# Tuning an antibody against a Bacteroidota HMA domain

Our target is an HMA domain-containing protein from Bacteroidota: MKILKFKTNIMCGSCVANVTPILNQMDVIESWTVDTLSPSKTLIVKAYDSIYSDDLITALKSVGYAADPIG

Our starting binder is an antibody Fv: VH: EVQLVQSGAEVKKPGESLKISCKGSGYDITKDWIGWVRQMPGKGLEWMGVIFISDSLIRYSPSFQGQVTISADKSISTAYLQWSSLKASDTAMYYCARYSRDDEDSGDGDYMGVWGKGTTVTVSS VL: QSVLTQPPSASGTPGQRVTISCSGSSSNNVVYYLYWYQQLPGTAPKLFIYRDNNRPSGVPDRFSGSKSGTSASLAISGLRSEDEADYYCAARDIIRSLSVFGTGTKVTVL

Folding the sequences together gives this model.
Amino acid sequence: MKILKFKTNIMCGSCVANVTPILNQMDVIESWTVDTLSPSKTLIVKAYDSIYSDDLITALKSVGYAADPIG
Amino acid sequence: EVQLVQSGAEVKKPGESLKISCKGSGYDITKDWIGWVRQMPGKGLEWMGVIFISDSLIRYSPSFQGQVTISADKSISTAYLQWSSLKASDTAMYYCARYSRDDEDSGDGDYMGVWGKGTTVTVSS
Amino acid sequence: QSVLTQPPSASGTPGQRVTISCSGSSSNNVVYYLYWYQQLPGTAPKLFIYRDNNRPSGVPDRFSGSKSGTSASLAISGLRSEDEADYYCAARDIIRSLSVFGTGTKVTVL
Repeated sequence: MKILKFKTNIMCGSCVANVTPILNQMDVIESWTVDTLSPSKTLIVKAYDSIYSDDLITALKSVGYAADPIG
Repeated sequence: EVQLVQSGAEVKKPGESLKISCKGSGYDITKDWIGWVRQMPGKGLEWMGVIFISDSLIRYSPSFQGQVTISADKSISTAYLQWSSLKASDTAMYYCARYSRDDEDSGDGDYMGVWGKGTTVTVSS
Repeated sequence: QSVLTQPPSASGTPGQRVTISCSGSSSNNVVYYLYWYQQLPGTAPKLFIYRDNNRPSGVPDRFSGSKSGTSASLAISGLRSEDEADYYCAARDIIRSLSVFGTGTKVTVL
């Protein structure tokens, strides 16, 4: 298991609702949270080691959202 | 040189069991997605399924779900494809292949897919 | 199950441009990468295009891939006799960790 963090443009509850189906479909994701109140709109993802950050970024882009890894 | 080494050719009768192997030569395949591909004589490529050994994550093509078992032994860096009861229609070439990693892992994204040379399975009475 | 349809054959003379199509029916709403593989007779397939339009090291730049919606193509510019092979598109669904191969295209150099 590993923890991935991203700066995003997921700004509000409706944005969270828009990304929820695609993130919940990714078998390699155990859980995720978005802090829409933070300046960076931080997405935190707990996932299996098989996850690739680029796949997550591409999945979010497909529904209109951007994510950049943060360390 | 990175290679996937597959077990040797098999000649079997219908109803027999079989387990064929795919091992990383000189590297550990447990941190990669390893796929299995069937090619019947004179036919195209058919994706059968995939495994990520370290996570024990296995996914099957709908066409092969329940028909074969994909497994691994992580202590020897080996993936397996297994039949409990072979049919004549299982006669084919079987390839294993390593999927390319994303640029994040390699830094340049110029990842070559690695294929084994294949295992010929012949099932006849 | 998704199906990727390719023409069964394509041909050209040396120096010509050959284009192979790849179209899906049920994958048009799925997030996926598109790949192209070359298979020479009697050998394992070799990756020629990954993630829609990228070439691995060692693949000549006369091979190019493109993808638009559910349609993709592989173009071979400056066709050579060594390009005579079977070519398969493939899709990798990055959400469900599933893949599918296209039906395959035999390229003949006349």

The site combines helical residues, including Ile22, Gln25 and much of Ser53 to Ser62, with loop residues around Asp27 and Tyr48 to Tyr52. It is rich in aspartate. The prefixes H: and L: mark the antibody's heavy and light chains, and unprefixed residues belong to the target. Numbering runs sequentially along each chain.

Every structure and outcome here is a computed prediction, with nothing measured at the bench. We compare each variant with the incumbent, the best design so far.

## 1. H:Phe52Leu

With H:Phe52Leu, predicted affinity falls sharply. The original ring, in CDR-H2, lies against Asp49 and Ser50. The variant cannot be placed reliably, but we may infer that branched leucine replaces a flat ring poorly.

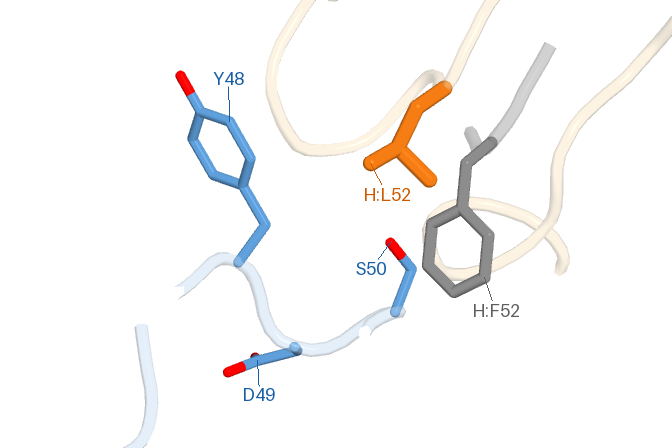
H:Phe52Leu beside Tyr48, Asp49 and Ser50, with the old side chain gray, the new one orange and the target's residues blue. Each close-up shows one of several predicted models, with close polar atoms joined by dashes; the discussion ignores those that don't recur across predictions.

## 2. H:Phe52Asn

H:Phe52Asn ranks worse. A small amide could hydrogen-bond to this polar loop, but offers less surface than the ring. With the pose uncertain, lost packing is only a likely explanation.

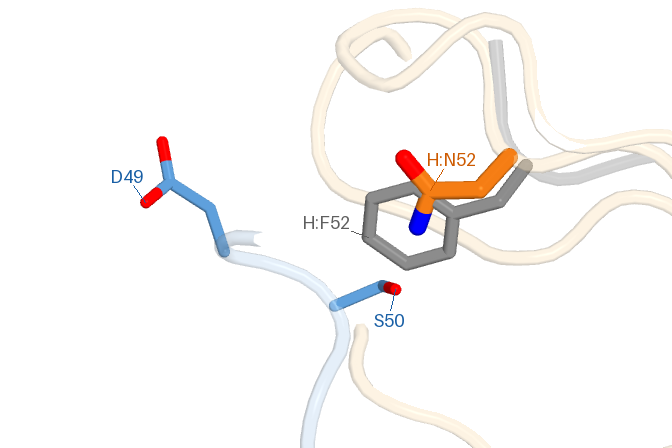
H:Phe52Asn near Asp49 and Ser50.

## 3. H:Phe52Trp and L:Val31Ala

Pairing H:Phe52Trp with L:Val31Ala reduces predicted binding. One mutation enlarges the ring over Asp49 and Ser50, while the other shortens a CDR-L1 side chain that rests on Ser62. No dependable pose emerges, and either could be responsible.

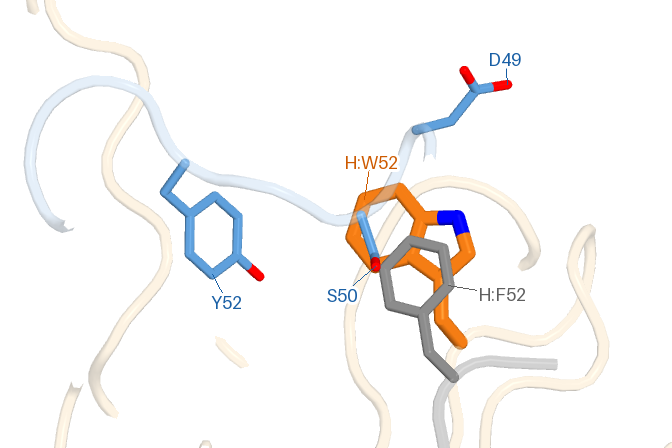
H:Phe52Trp with Asp49, Ser50 and Tyr52.

## 4. H:Phe52Leu and H:Leu57Asn

The predicted effect of H:Phe52Leu with H:Leu57Asn is strongly negative. In the incumbent, H:Leu57 leans on Tyr48, while the new arrangement is unresolved. H:Phe52Leu was already costly alone, so we learn little about the asparagine.

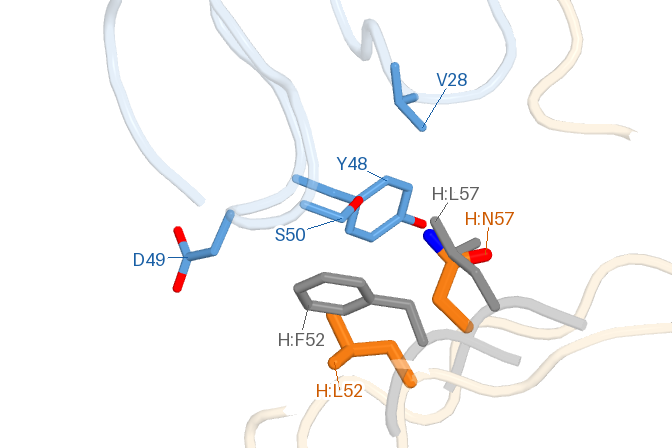
H:Phe52Leu and H:Leu57Asn amid Val28, Tyr48, Asp49 and Ser50.

## 5. H:Asp55Ser

Predicted affinity falls with H:Asp55Ser. This CDR-H2 aspartate sits close to the like charge of Asp49, yet it packs against Tyr48 and Asp49 and hydrogen-bonds to Ser50 and the backbone of Asp49 and Ser50. The serine's pose is uncertain, but those bonds probably outweigh the repulsion.

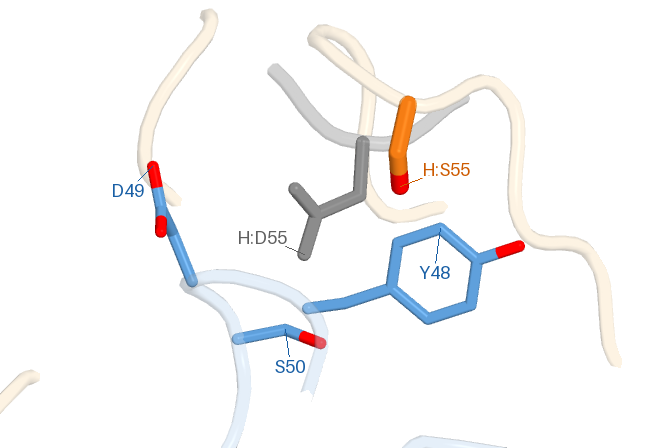
H:Asp55Ser next to Tyr48, Asp49 and Ser50.

## 6. H:Asp102His

H:Asp102His improves predicted binding. The CDR-H3 aspartate had no lasting contact, and histidine only grazes Tyr52 and Asp54, while L:Arg92 now packs against Tyr52. Shedding negative charge near an acidic surface may help, as may the ring itself. This variant becomes the incumbent.

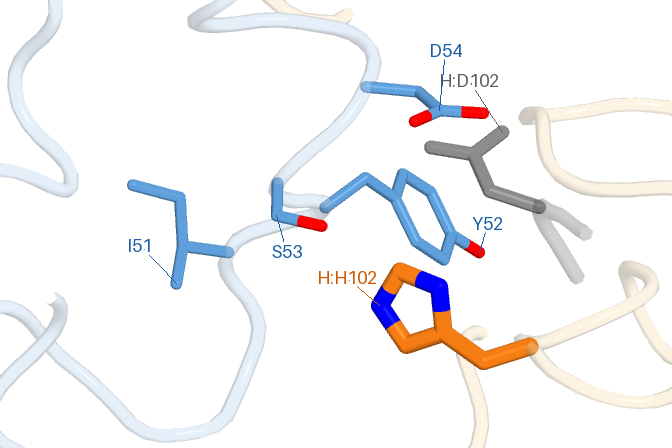
H:Asp102His with Ile51, Tyr52, Ser53 and Asp54, the old binder overlaid on the new pose.

## 7. H:Phe52Asp and H:Asp55Pro

Together, H:Phe52Asp and H:Asp55Pro rank worse. The new aspartate hydrogen-bonds to Ser50 but gives up the ring's packing. Proline still touches Tyr48, yet its side chain cannot form the old hydrogen bonds. The new bond apparently does not repay these losses.

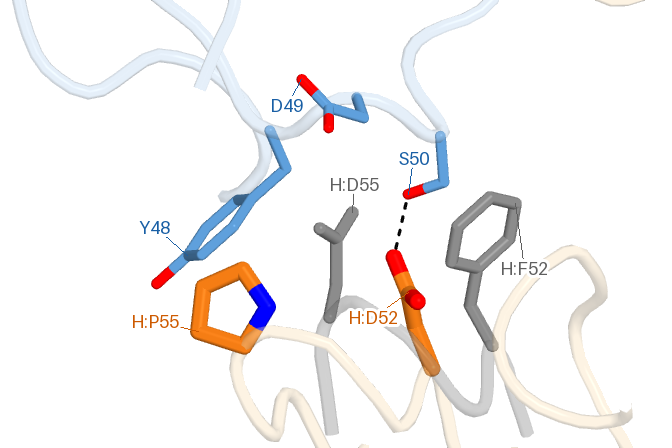
H:Phe52Asp and H:Asp55Pro against Tyr48, Asp49 and Ser50.

## 8. H:Phe52Tyr and H:Tyr99Glu

Predicted affinity rises when H:Phe52Tyr joins H:Tyr99Glu. The new tyrosine preserves the packing on Asp49 and Ser50. In CDR-H3, H:Tyr99 only brushed Tyr52, whereas glutamate packs against it and makes a backbone hydrogen bond. H:Arg101 gains a salt bridge with Asp55, though L:Arg51 and L:Arg92 lose some packing. We cannot divide the credit, and both mutations go forward.

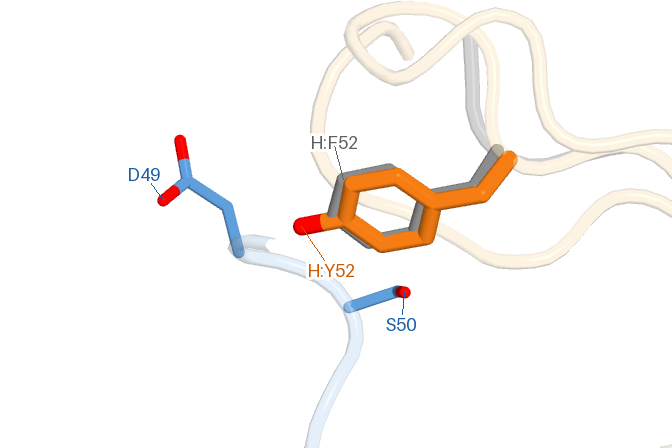
H:Phe52Tyr alongside Asp49 and Ser50.

## 9. H:Tyr52Phe and L:Ile95Val

H:Tyr52Phe with L:Ile95Val has a negative predicted effect. Both keep their partners: Asp49 and Ser50 for the ring, and Ile22, Gln25 and Met26 for the CDR-L3 valine. The losses lie elsewhere, as H:Trp33 drops its hydrogen bond to the Ser50 backbone and H:Glu99 stops packing against Tyr52.

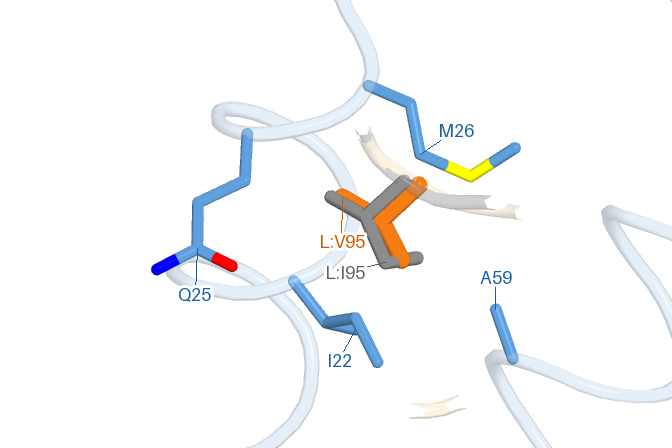
L:Ile95Val facing Ile22, Gln25, Met26 and Ala59.

## 10. L:Ile94Val and L:Ile95Val

L:Ile94Val plus L:Ile95Val leaves predicted binding essentially unchanged, and the incumbent stays. L:Val94 keeps Asp55 but loses Thr58, while L:Val95 keeps its partners. L:Arg51 regains packing on Asp54 as H:Arg101 loses its salt bridge. Smaller branched side chains seem tolerated here, which points tentatively to the missing hydroxyl as the previous variant's problem.

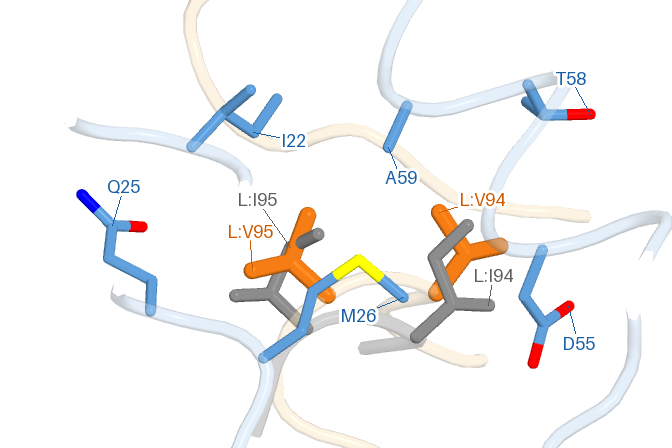
L:Ile94Val and L:Ile95Val with Ile22, Gln25, Met26, Asp55, Thr58 and Ala59.

## 11. H:Trp33Leu and H:Arg101Ile

For H:Trp33Leu with H:Arg101Ile, predicted affinity falls steeply. The CDR-H1 tryptophan covered Val28, Ser50 and Tyr52 and hydrogen-bonded to the Ser50 backbone. The arginine lay against Tyr52 and paired with Asp55. Neither aliphatic replacement holds a contact, and H:Asp55 also loses its bonds to the target backbone, suggesting that the whole grip on this loop loosens.

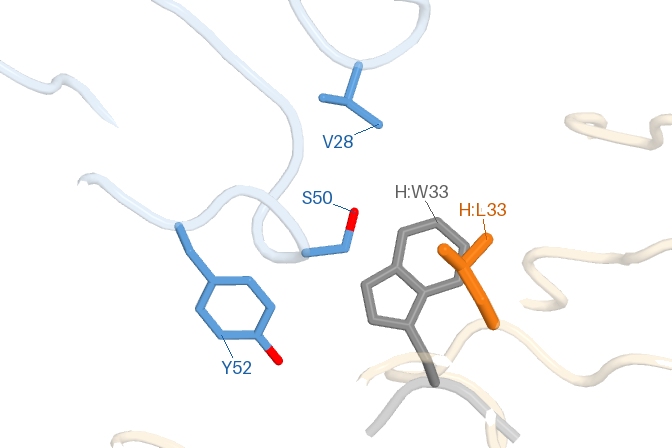
H:Trp33Leu near Val28, Ser50 and Tyr52.

## 12. H:Asp55Asn and L:Ile95Leu

The variant carrying H:Asp55Asn and L:Ile95Leu ranks far worse. Leucine retains its packing and adds a backbone-to-backbone hydrogen bond with Asp27. Asparagine bonds to Tyr48 instead of Asp49 and Ser50, and H:Trp33 comes away from Ser50 and Tyr52. The contacts implicate the asparagine, perhaps because it swaps an accepting oxygen for a donor, though it is not tested alone.

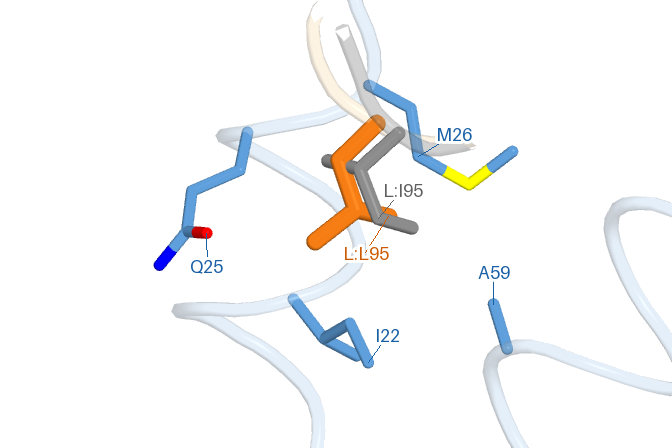
L:Ile95Leu beside Ile22, Gln25, Met26 and Ala59.

## 13. H:Asp55Asn and L:Ile95Phe

Predicted binding is greatly reduced by H:Asp55Asn with L:Ile95Phe. The carboxylate is gone again, and a bulky ring replaces the isoleucine that met Ile22, Gln25 and Met26. Lacking a trustworthy pose, we cannot tell whether crowding adds to the damage.

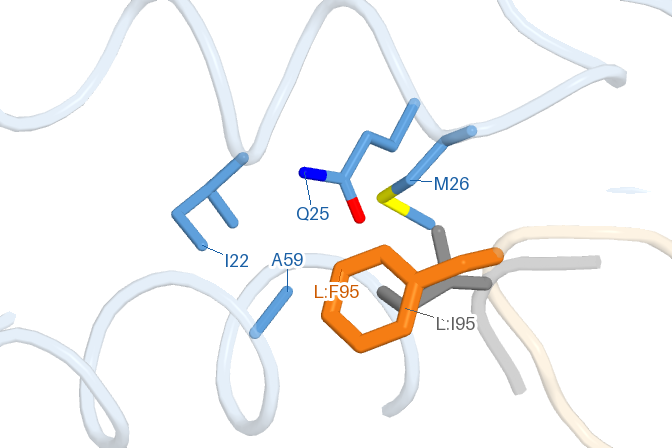
L:Ile95Phe with Ile22, Gln25, Met26 and Ala59.

## 14. H:Asp55Thr and L:Tyr33Asn

H:Asp55Thr with L:Tyr33Asn ranks much worse. The CDR-L1 tyrosine hydrogen-bonded to Asp55 and Thr58 and packed against the latter, a reach asparagine probably lacks. Threonine, meanwhile, removes the carboxylate from the Ser50 loop. The pose is unsettled, and both changes may contribute.

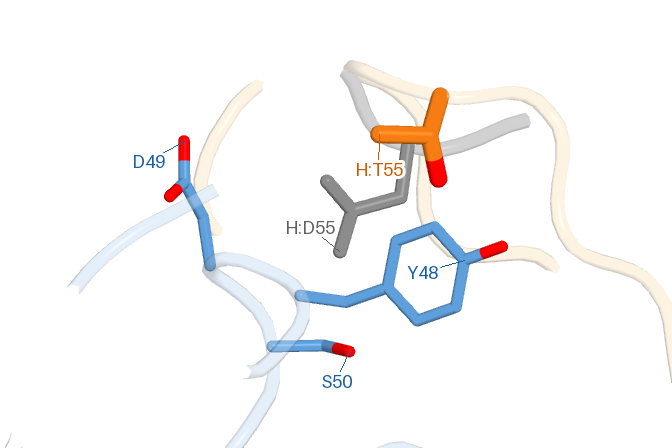
H:Asp55Thr near Tyr48, Asp49 and Ser50, the variant overlaid on the earlier design's pose.

## 15. H:Glu104Ser and L:Ser97His

The predicted effect of H:Glu104Ser with L:Ser97His is positive. Neither old residue holds a steady contact in the incumbent. Now the CDR-H3 serine hydrogen-bonds to Asp54, which glutamate would tend to repel, and the CDR-L3 histidine lies against Tyr52.

Around them, H:Glu99 trades packing for a hydrogen bond to Tyr52, and L:Arg51 and L:Arg92 recover their packing. H:Arg101 loses its salt bridge, and H:Arg59 its packing on Asp27. Either mutation could drive the gain, and both enter the incumbent.

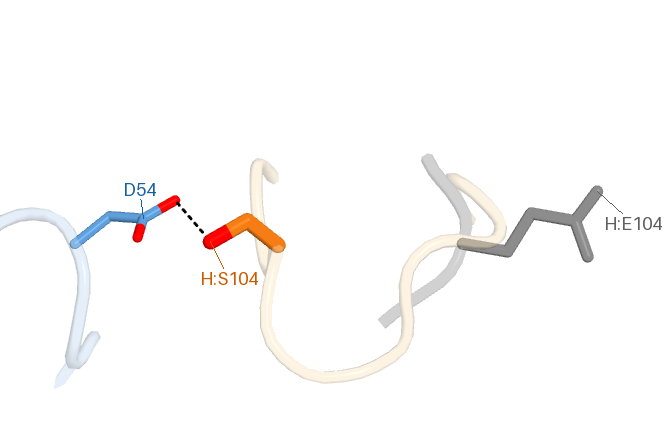
H:Glu104Ser beside Asp54, the old binder overlaid on the new pose.

## 16. H:Tyr52Gln and H:Ser104Leu

With H:Tyr52Gln and H:Ser104Leu, predicted affinity falls a long way. Glutamine keeps Ser50 but loses Asp49, and leucine has no hydroxyl to offer Asp54. H:Trp33 and H:Glu99 also lose hydrogen bonds, which new packing elsewhere apparently cannot offset.

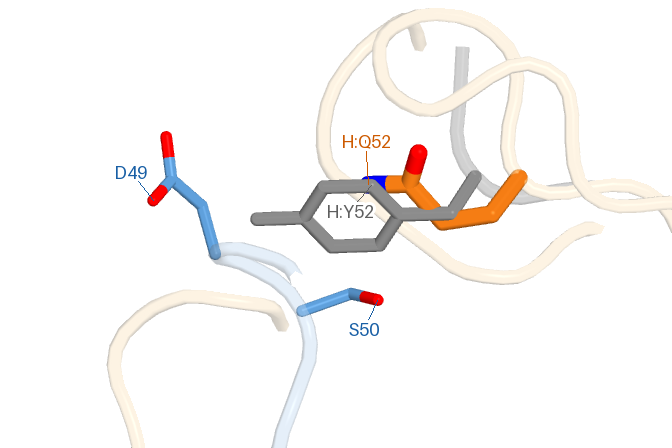
H:Tyr52Gln with Asp49 and Ser50.

## 17. H:Tyr52Phe and H:Asp105Asn

Combining H:Tyr52Phe and H:Asp105Asn reduces predicted binding. Phenylalanine packs as tyrosine did, but the CDR-H3 asparagine gives up the hydrogen bond to Ser53 and merely skims Asp54. H:Glu99 loses its bond to Tyr52, although H:Arg101 recovers its salt bridge. Either mutation could be the cause.

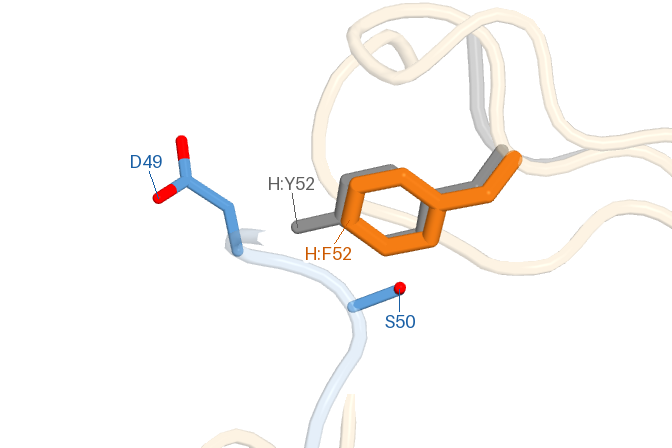
H:Tyr52Phe against Asp49 and Ser50.

## 18. H:His102Ser

H:His102Ser has a strongly negative predicted effect. Histidine only grazed Asp54, and serine makes no lasting contact, so direct contacts explain little. However, H:Asp55, L:Arg51 and L:Arg92 lose packing on Asp49, Asp54 and Tyr52, respectively. Since serine is uncharged too, histidine seems to do more than remove an acid, perhaps shaping CDR-H3.

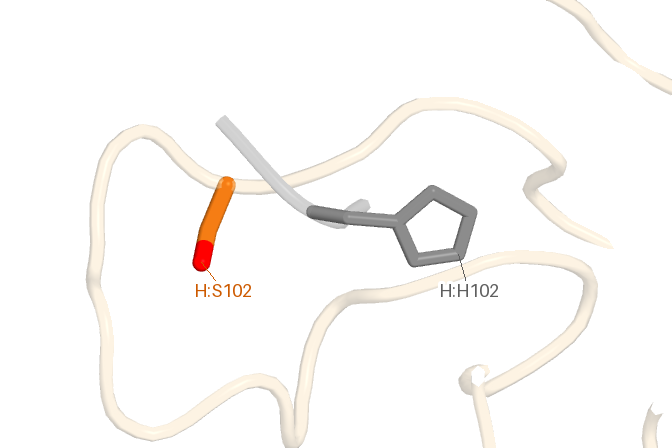
H:His102Ser, with the old binder overlaid on the new pose and no target residue close enough to draw.

## What the target wants

The best design is variant 15: VH: EVQLVQSGAEVKKPGESLKISCKGSGYDITKDWIGWVRQMPGKGLEWMGVIYISDSLIRYSPSFQGQVTISADKSISTAYLQWSSLKASDTAMYYCARESRHDSDSGDGDYMGVWGKGTTVTVSS VL: QSVLTQPPSASGTPGQRVTISCSGSSSNNVVYYLYWYQQLPGTAPKLFIYRDNNRPSGVPDRFSGSKSGTSASLAISGLRSEDEADYYCAARDIIRHLSVFGTGTKVTVL

It carries H:Phe52Tyr, H:Tyr99Glu, H:Asp102His, H:Glu104Ser and L:Ser97His. It ranks far better than the start, and its interface is predicted with confidence.

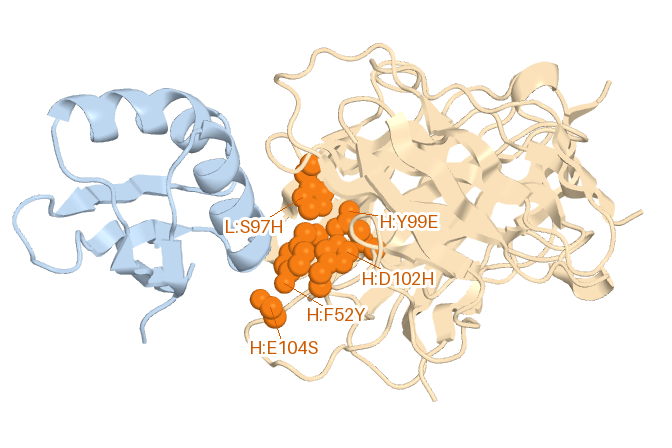
The final complex, with the target pale blue, the binder pale orange and the side chains that differ from the start as orange spheres.

At the loop from Tyr48 to Tyr52, the predictions favor a six-membered aromatic ring at H:52, probably tyrosine, and a hydrogen-bonding aspartate at H:55. H:Trp33 and H:Leu57 add packing, while H:Glu99 and L:His97 engage Tyr52, though these four were changed only in pairs.

Along the helix, the favored design offers hydrogen bonds from H:Ser104, H:Asp105 and L:Tyr33, with histidine nearby at H:102. L:Arg51, L:Arg92 and H:Arg59 pair with Asp54, Asp55 and Asp27. Branched hydrophobic side chains suit L:94 and L:95, where isoleucine and valine fare about equally.

The predictions discourage losing the ring at H:52, shrinking H:102 to serine, and removing acids merely because the target is acidic. Every variant that replaces H:Asp55 ranks worse, so check what a carboxylate bonds to before taking it away.